Biochemist: One helix of this target runs from a cluster of arginines to a patch of acids, with a strand edge nearby. A binder has to accommodate both charges and pair with exposed backbone. The target is a type II toxin-antitoxin RelE/ParE family toxin from Rhodobacterales.

Target sequence: MQVLAHPLLRRDIEGLAEHVHAVSGSADAARRRLREVHDLIEQVIENPSLGTSVGEALPGWRVRHGGRGRRITLVFRHDAEADEIHLALVSFGGEDWANRSPGRTTHFPDR

Starting binder, a 74-residue minibinder: MSLEEKKEQLAILESFIKALEEDVEEFEEQYFELLAKGDKEDVRELGKELRRLSDAVDSAIDDYEEKAKEIEAE

The predicted pose of the binder on its target:
């Protein structure tokens, strides 16, 4: 199975780490949250049926929450025929991942 | 062990932590490259390496802080 990240996914993850460091004053806290992001991504690529549907407007797109307090959110889509998983966005805390999702469903790298 | 020897051990541990953090940064770069476009098993394997390195950083920092407290608690 191929993993394909939206070009802005890295910015989401780096922004999450920067935010945690800024709020907590702790590089350790930021590192722990990054570990939770990696864990969530790896859970989803191992089992793409996890999470729930994003909604009728985005058929096939799913969302899964993870990390301590379920504050990390990953939006993704599994294309079983192409054998691909598309990772659209990561959000943290109260960020509006649902409003961000429609803008992240295109521009994935080609196989 | 003298106070100076304990301070030297802290400096060695600090250098070790910095080296581990540089390794984490290097592996993070590779991880993002695999996420952009990569095979599932390669992503999973590099994620395991990152977890081991991140845990090693956490453990080394805990050791540093514990030894620093022992020195301060003379």
């Amino acid at each position: 199975m191929q993993v394909l990240a939206h070009p802005l996914l890295r910015r989401d993850i780096e922004g999450l780490a920067e935010h945690v460091h800024a709020v907590s004053g702790s590089a350790d806290a930021a590192r722990r949250r990054l570990r939770e992001v990696h864990d969530l991504i790896e859970q989803v690529i191992e089992n793409p049926s996890l999470g729930t549907s994003v909604g009728e407007a985005l058929p096939g797109w799913r969302v899964r929450h993870g990390g301590r307090g379920r504050r990390i959110t990953l939006v993704f889509r599994h294309d079983a025929e192409a054998d691909e998983i598309h990772l659209a966005l990561v959000s943290f805390g109260g960020e509006d991942w649902a409003n961000r999702s429609p803008g992240r469903t295109t521009h994935f790298p080609d196989r | 062990m003298s106070l100076e020897e304990k301070k030297e051990q802290l400096a060695i541990l600090e250098s070790f932590i910095k080296a581990l953090e540089e390794d984490v940064e290097e592996f993070e770069e590779q991880y993002f490259e695999l996420l952009a476009k990569g095979d599932k098993e390669d992503v999973r394997e590099l994620g395991k390496e990152l977890r081991r390195l991140s845990d090693a950083v956490d453990s080394a920092i805990d050791d540093y802080e514990e030894k620093a407290k022992e020195i301060e608690a003379e």

Structural biologist: The binder presents two helices joined by a short strand. All structures and binding outcomes here are computed, and none is measured.

Biochemist: Does the binder mutation R44T hold the target more firmly than the starting design?

Structural biologist: No, about as firmly, by prediction. Arginine in the second helix forms a salt bridge with target E46, while threonine only grazes target I45. That bridge appears dispensable, and the starting design remains the running best.

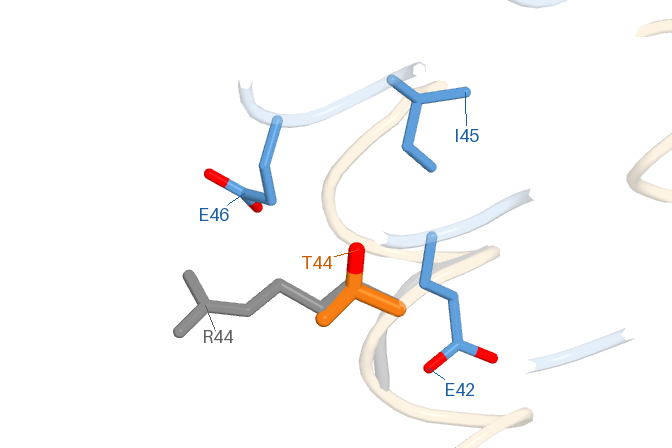
R44T near target E42, I45 and E46, with the old side chain gray, the new one orange and target residues blue. Throughout, dashed lines are the polar contacts of just the one model drawn; the text counts only contacts that most of the models share.

Biochemist: Is L50K a gain or a loss?

Structural biologist: A predicted loss. Leucine hardly reaches target H38, whereas lysine packs against it and forms a hydrogen bond. But binder E28 loses its own bond to H38, and binder F32 loses contact with target E14. The new bond may simply displace an old one.

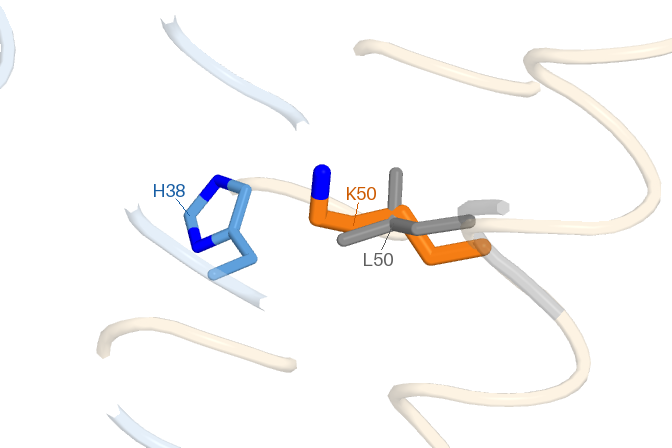
L50K beside target H38.

Biochemist: Would K37I beat the running best?

Structural biologist: Probably not; they are predicted to be about even. In the binder's strand, lysine packs on target L4 and R111 and hydrogen-bonds to the backbone of D110 and R111. Isoleucine loses those bonds but keeps the packing and adds target Q2, which may compensate.

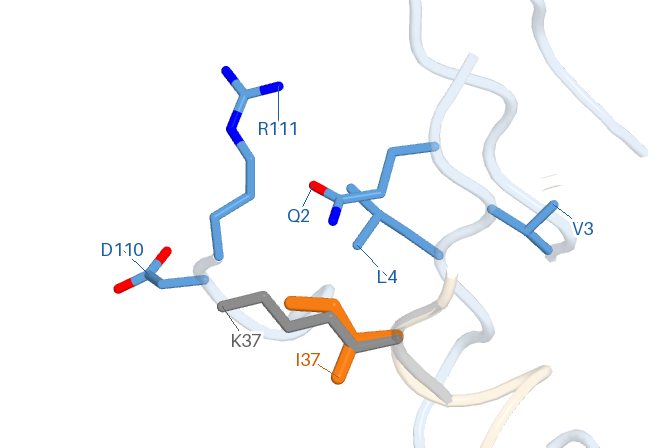
K37I among target Q2, L4, D110 and R111.

Biochemist: Do E29A, L35F and K37I together weaken or strengthen the grip?

Structural biologist: They weaken the predicted grip greatly, and no reliable pose emerges. Alanine cannot keep E29's salt bridge to target R10. Phenylalanine may crowd the spot where L35 packs on target I41 and bonds to the backbone of target A5. K37I is tolerated alone, but blame cannot be divided.

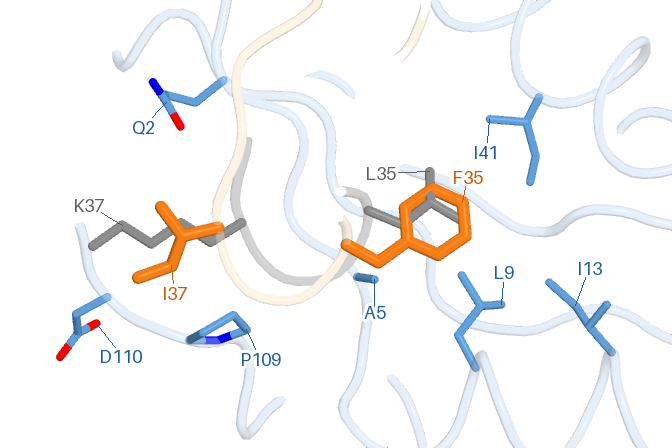
L35F and K37I near target Q2, A5, I41 and D110.

Biochemist: What is the expected effect of E29A, G38D and D58E?

Structural biologist: Much diminished binding is expected, with no dependable pose. Besides removing the bridge to target R10, this mutant adds a side chain where G38 pairs with the backbone of target V3. It also lengthens the acid that bridges target R31 and R35. Any of these could contribute.

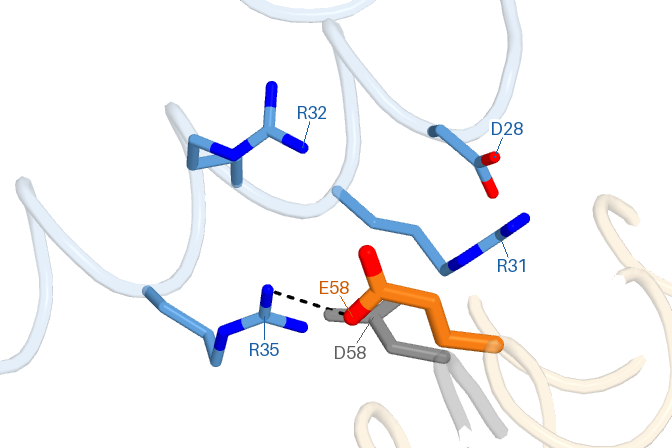
D58E near target D28, R31, R32 and R35.

Biochemist: Do E29D, Y31L and K37L leave the target more firmly bound?

Structural biologist: No, far less firmly in the prediction. Aspartate still bridges target R10. Leucine at 31 keeps the packing on target H38 but loses tyrosine's hydrogen bond to target E42, while leucine at 37 trades hydrogen bonds for packing. Binder E28 also releases H38. The polar losses may add up.

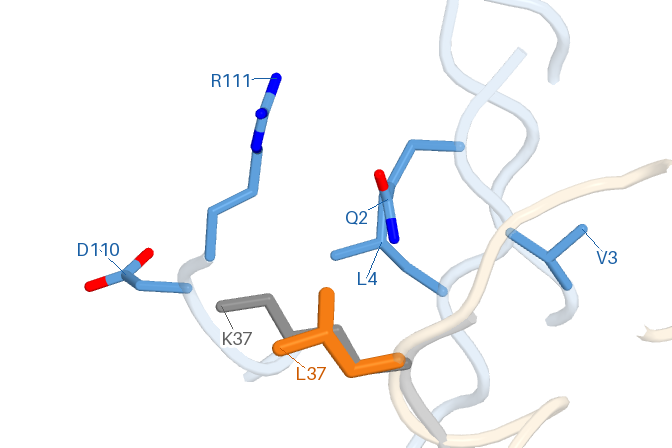
K37L among target Q2, L4, D110 and R111.

Biochemist: Gain or loss for G47P?

Structural biologist: A large predicted loss, leaving the pose uncertain. Glycine only brushes target E42, but it sits within the second helix. Proline lacks the amide hydrogen a helix needs, so it probably distorts this binding surface.

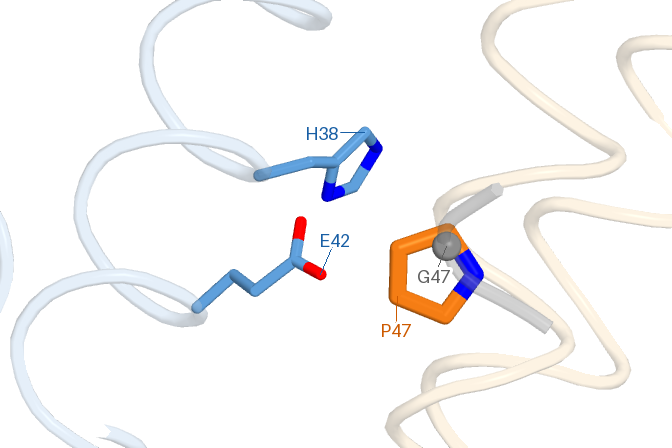
G47P near target H38 and E42.

Biochemist: Would K37E, V57A and D58M together beat the running best?

Structural biologist: Probably not; this mutant is predicted to fall short. Glutamate gains a salt bridge to target R111 but loses lysine's bonds to the backbone. Alanine gives up valine's packing on target R31. Methionine packs on target R31 and R32, forfeiting aspartate's bridges to R31 and R35. Those losses plausibly outweigh the gains.

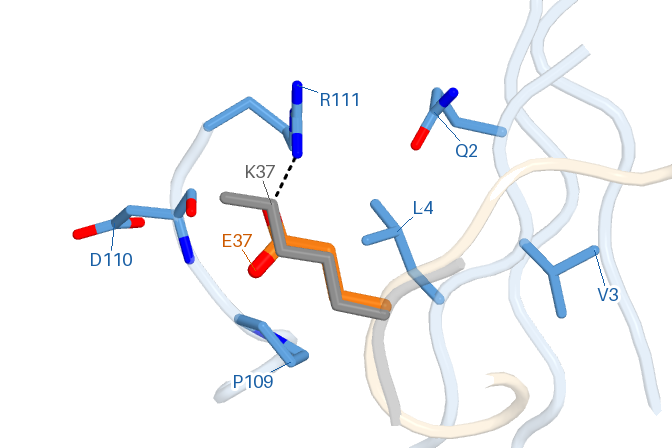
K37E near target L4, D110 and R111.

Biochemist: Does K37N weaken or strengthen the grip?

Structural biologist: It strengthens the modelled grip. Asparagine keeps the packing on target L4 and R111 and the bond to D110's backbone. It loses the backbone bond to R111 but gains a hydrogen bond to target Q2. A short amide that can both donate and accept seems to suit this polar corner. This becomes the running best.

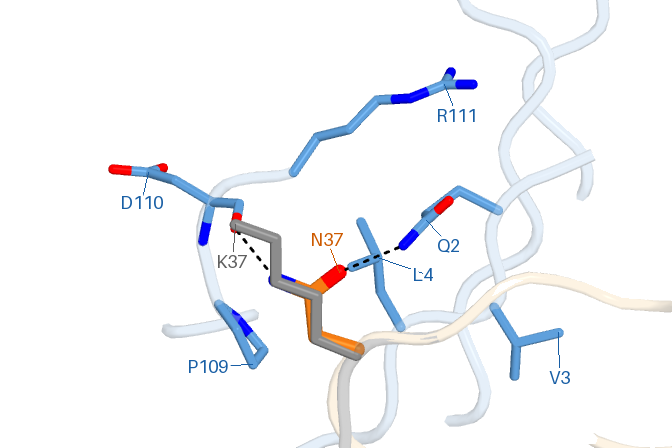
K37N among target Q2, L4, D110 and R111.

Biochemist: What should we expect from adding L35F, R44H and D58L?

Structural biologist: Sharply diminished binding is expected, and the complex has no trustworthy pose. The mutations put a ring where leucine meets target I41 and replace the residues bridging target E46 and R31. Crowding at 35 is again a suspect, though unproven.

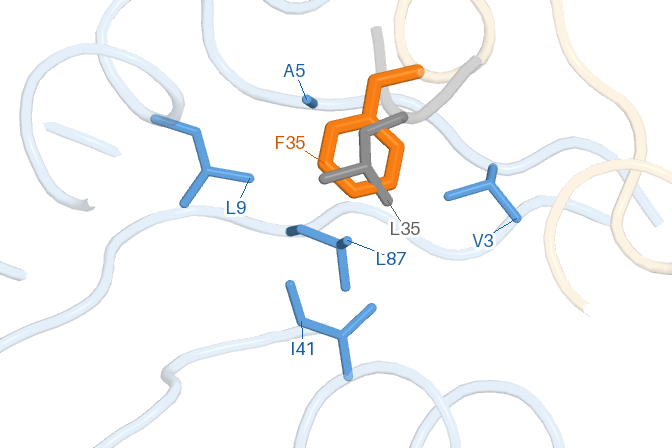
L35F near target V3, A5, L9, I41 and L87.

Biochemist: Does A36G hold the target more firmly?

Structural biologist: No, less firmly, as modelled. Alanine, ending the first helix, makes a backbone hydrogen bond with target A5. Glycine keeps only glancing contacts, and binder Y31 loses its bond to target E42. Added flexibility may loosen the backbone pairing.

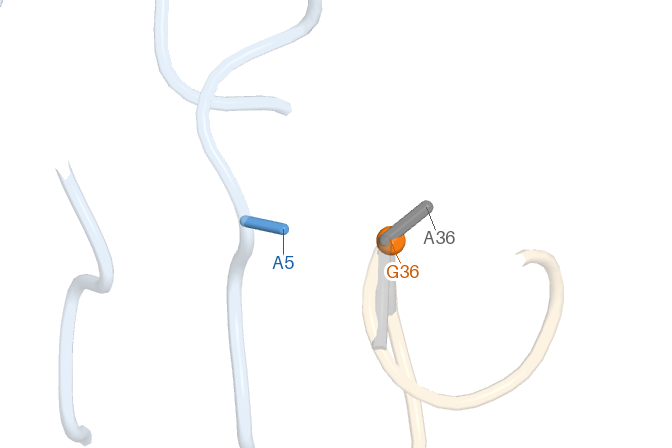
A36G beside target A5.

Biochemist: Is G38Y a gain or a loss?

Structural biologist: A heavy predicted loss, with no convincing pose. Glycine's backbone bonds to target Q2 and V3. Tyrosine may lack room there, or may disfavor a backbone shape that glycine adopts easily. Either would also fit the G38D mutant.

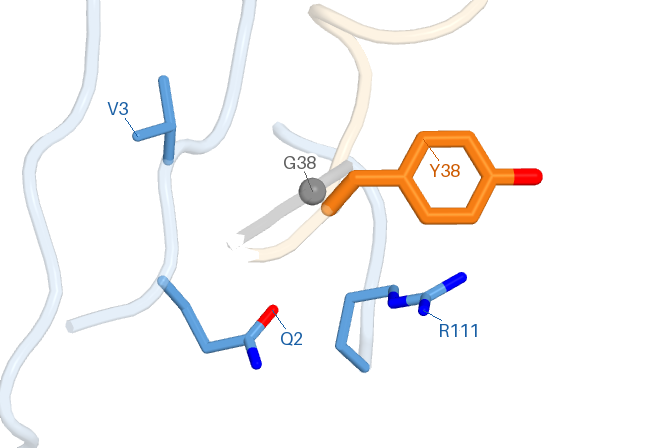
G38Y near target Q2, V3 and R111.

Biochemist: Would R51S, D55S and E65N together beat the running best?

Structural biologist: Most likely yes, on the prediction. R51 bridges target D39 but lies against the like-charged target R35. Serine gives up the bridge and keeps the packing without the repulsion. D55 and E65 have no steady contacts in the running best; S55 skims R35, and N65 stays clear. Binder K48 gains a bridge to target E42 as Y31 loses its bond there, and binder L50 packs on target H38. Charge relief may help, but no mutation is isolated. All three carry forward with K37N.

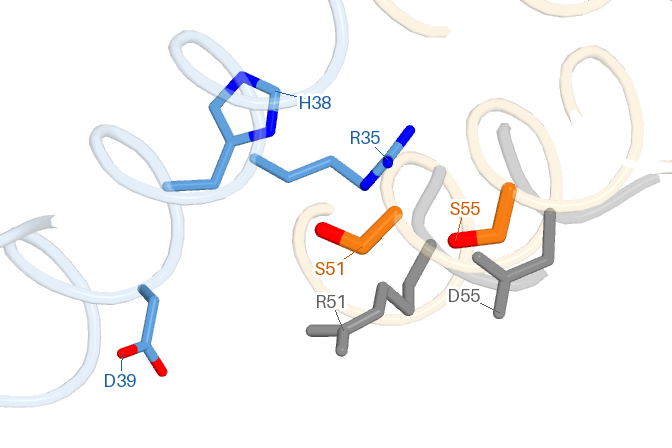
R51S and D55S near target R35, H38 and D39.

Biochemist: Does R44D weaken or strengthen the grip?

Structural biologist: It weakens it greatly in the model. Arginine packs on target E42 and E46 and bridges E46. Aspartate puts a negative charge beside both, and binder K48 loses its bridge to E42. Since threonine is tolerated in the starting design, repulsion is a likelier cause than the missing arginine.

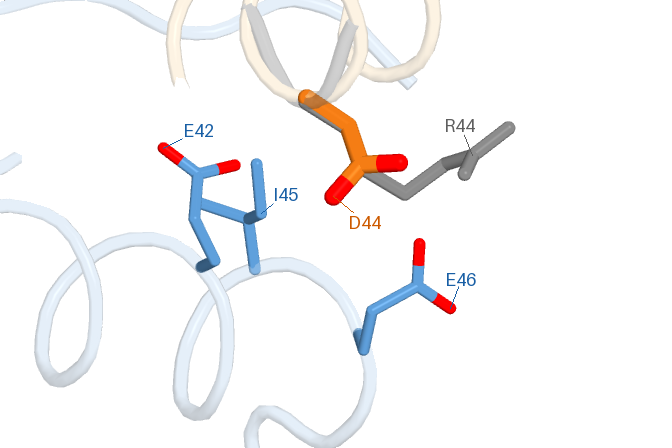
R44D near target E42, I45 and E46.

Biochemist: What is the expected effect of V24L, L50V and S54F?

Structural biologist: Diminished binding is expected. Neither residue at 24 makes steady contact, and valine at 50 still packs on target H38. Phenylalanine packs on target R31, L34 and R35 but loses serine's hydrogen bonds to R35, while binder V43 slips off target I45. The ring may shift the helix, though it is not tried alone.

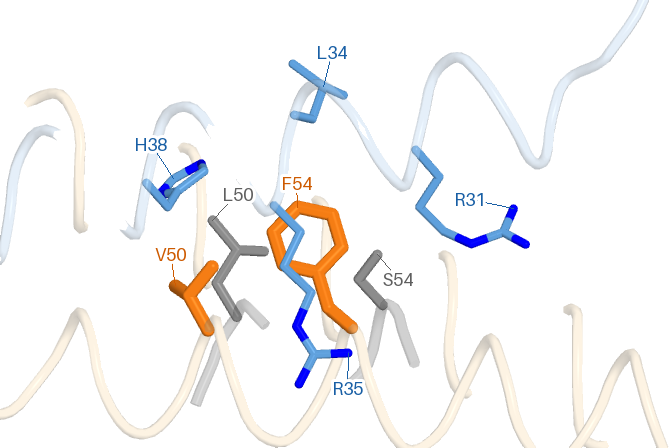
S54F and L50V near target R31, L34, R35 and H38.

Biochemist: Does F32Y bind the target more firmly?

Structural biologist: No, about equally in the prediction. Both rings pack on target R10 and I13, though tyrosine loses contact with target E14. The hydroxyl brings no apparent benefit, so F32 stays.

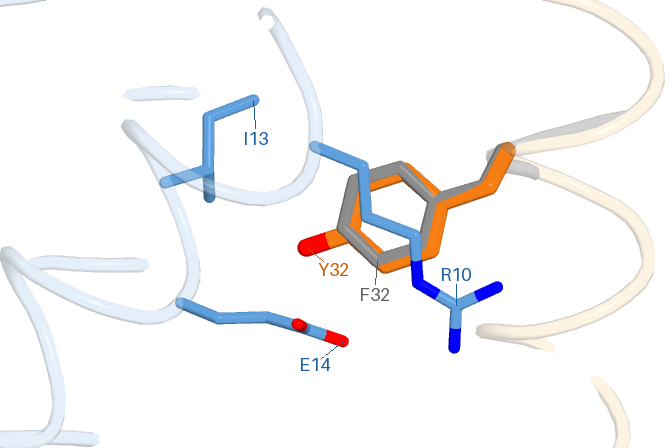
F32Y beside target R10, I13 and E14.

Biochemist: Gain or loss for L35Y, K40R and D58L?

Structural biologist: A large predicted loss, without a credible pose. Tyrosine adds bulk near target I41, and leucine cannot bridge target R31 and R35. Arginine keeps the charge but alters a residue that packs on target M1 and I45 and bridges E46. Their separate effects are unresolved.

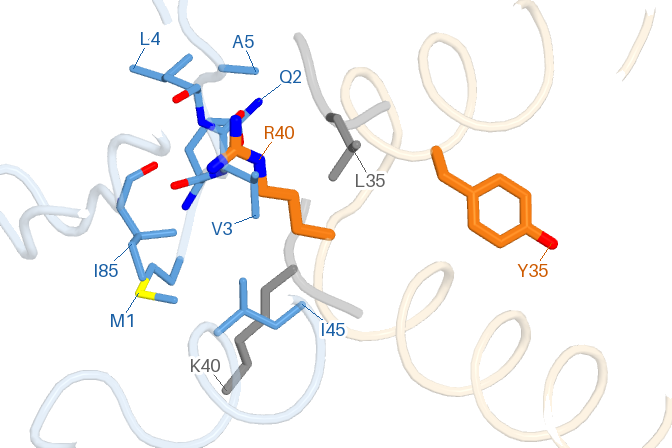
L35Y and K40R, laid onto the earlier design's pose, near target M1, V3, A5 and I45.

Biochemist: Which design comes out best overall?

Structural biologist: The one carrying K37N, R51S, D55S and E65N. It is predicted to bind far better than the start, with a confidently modelled interface.

Final sequence: MSLEEKKEQLAILESFIKALEEDVEEFEEQYFELLANGDKEDVRELGKELSRLSSAVDSAIDDYNEKAKEIEAE

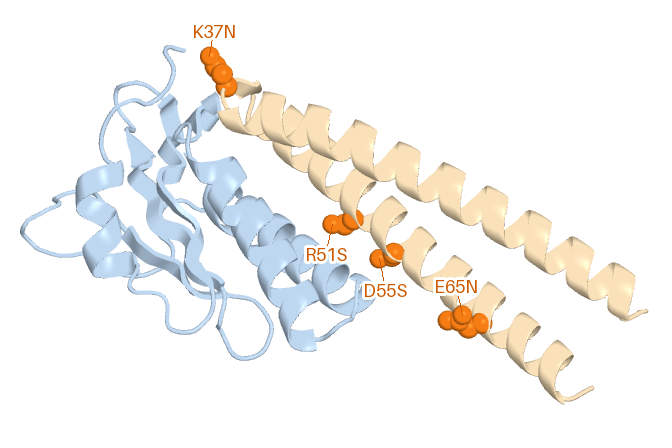
The final complex, with the target pale blue, the binder pale orange and side chains that differ from the start as orange spheres.

Biochemist: What does this target want from a binder?

Structural biologist: The predictions favor backbone pairing with target M1, V3 and A5 through binder L35, A36, G38 and K40. That stretch does best with alanine at 36, asparagine at 37 and glycine at 38. Nonpolar packing comes from an aromatic ring at 32 against target R10 and I13, leucine at 35 against I41, and valine at 43 against V3 and I45, with binder Y31 and L50 on target H38.

They also favor matched charges: binder E29 and D58 face target R10, R31 and R35, while binder K40, R44 and K48 face target E42 and E46. Small polar serines at 51 and 54 sit beside target R35. The evidence for 29, 35, 51, 54 and 58 comes only from combined mutations.

The modelled outcomes argue against an acid at 44, proline at 47, lysine at 50, glycine at 36, bulk at 38 and, less certainly, an aromatic ring at 35.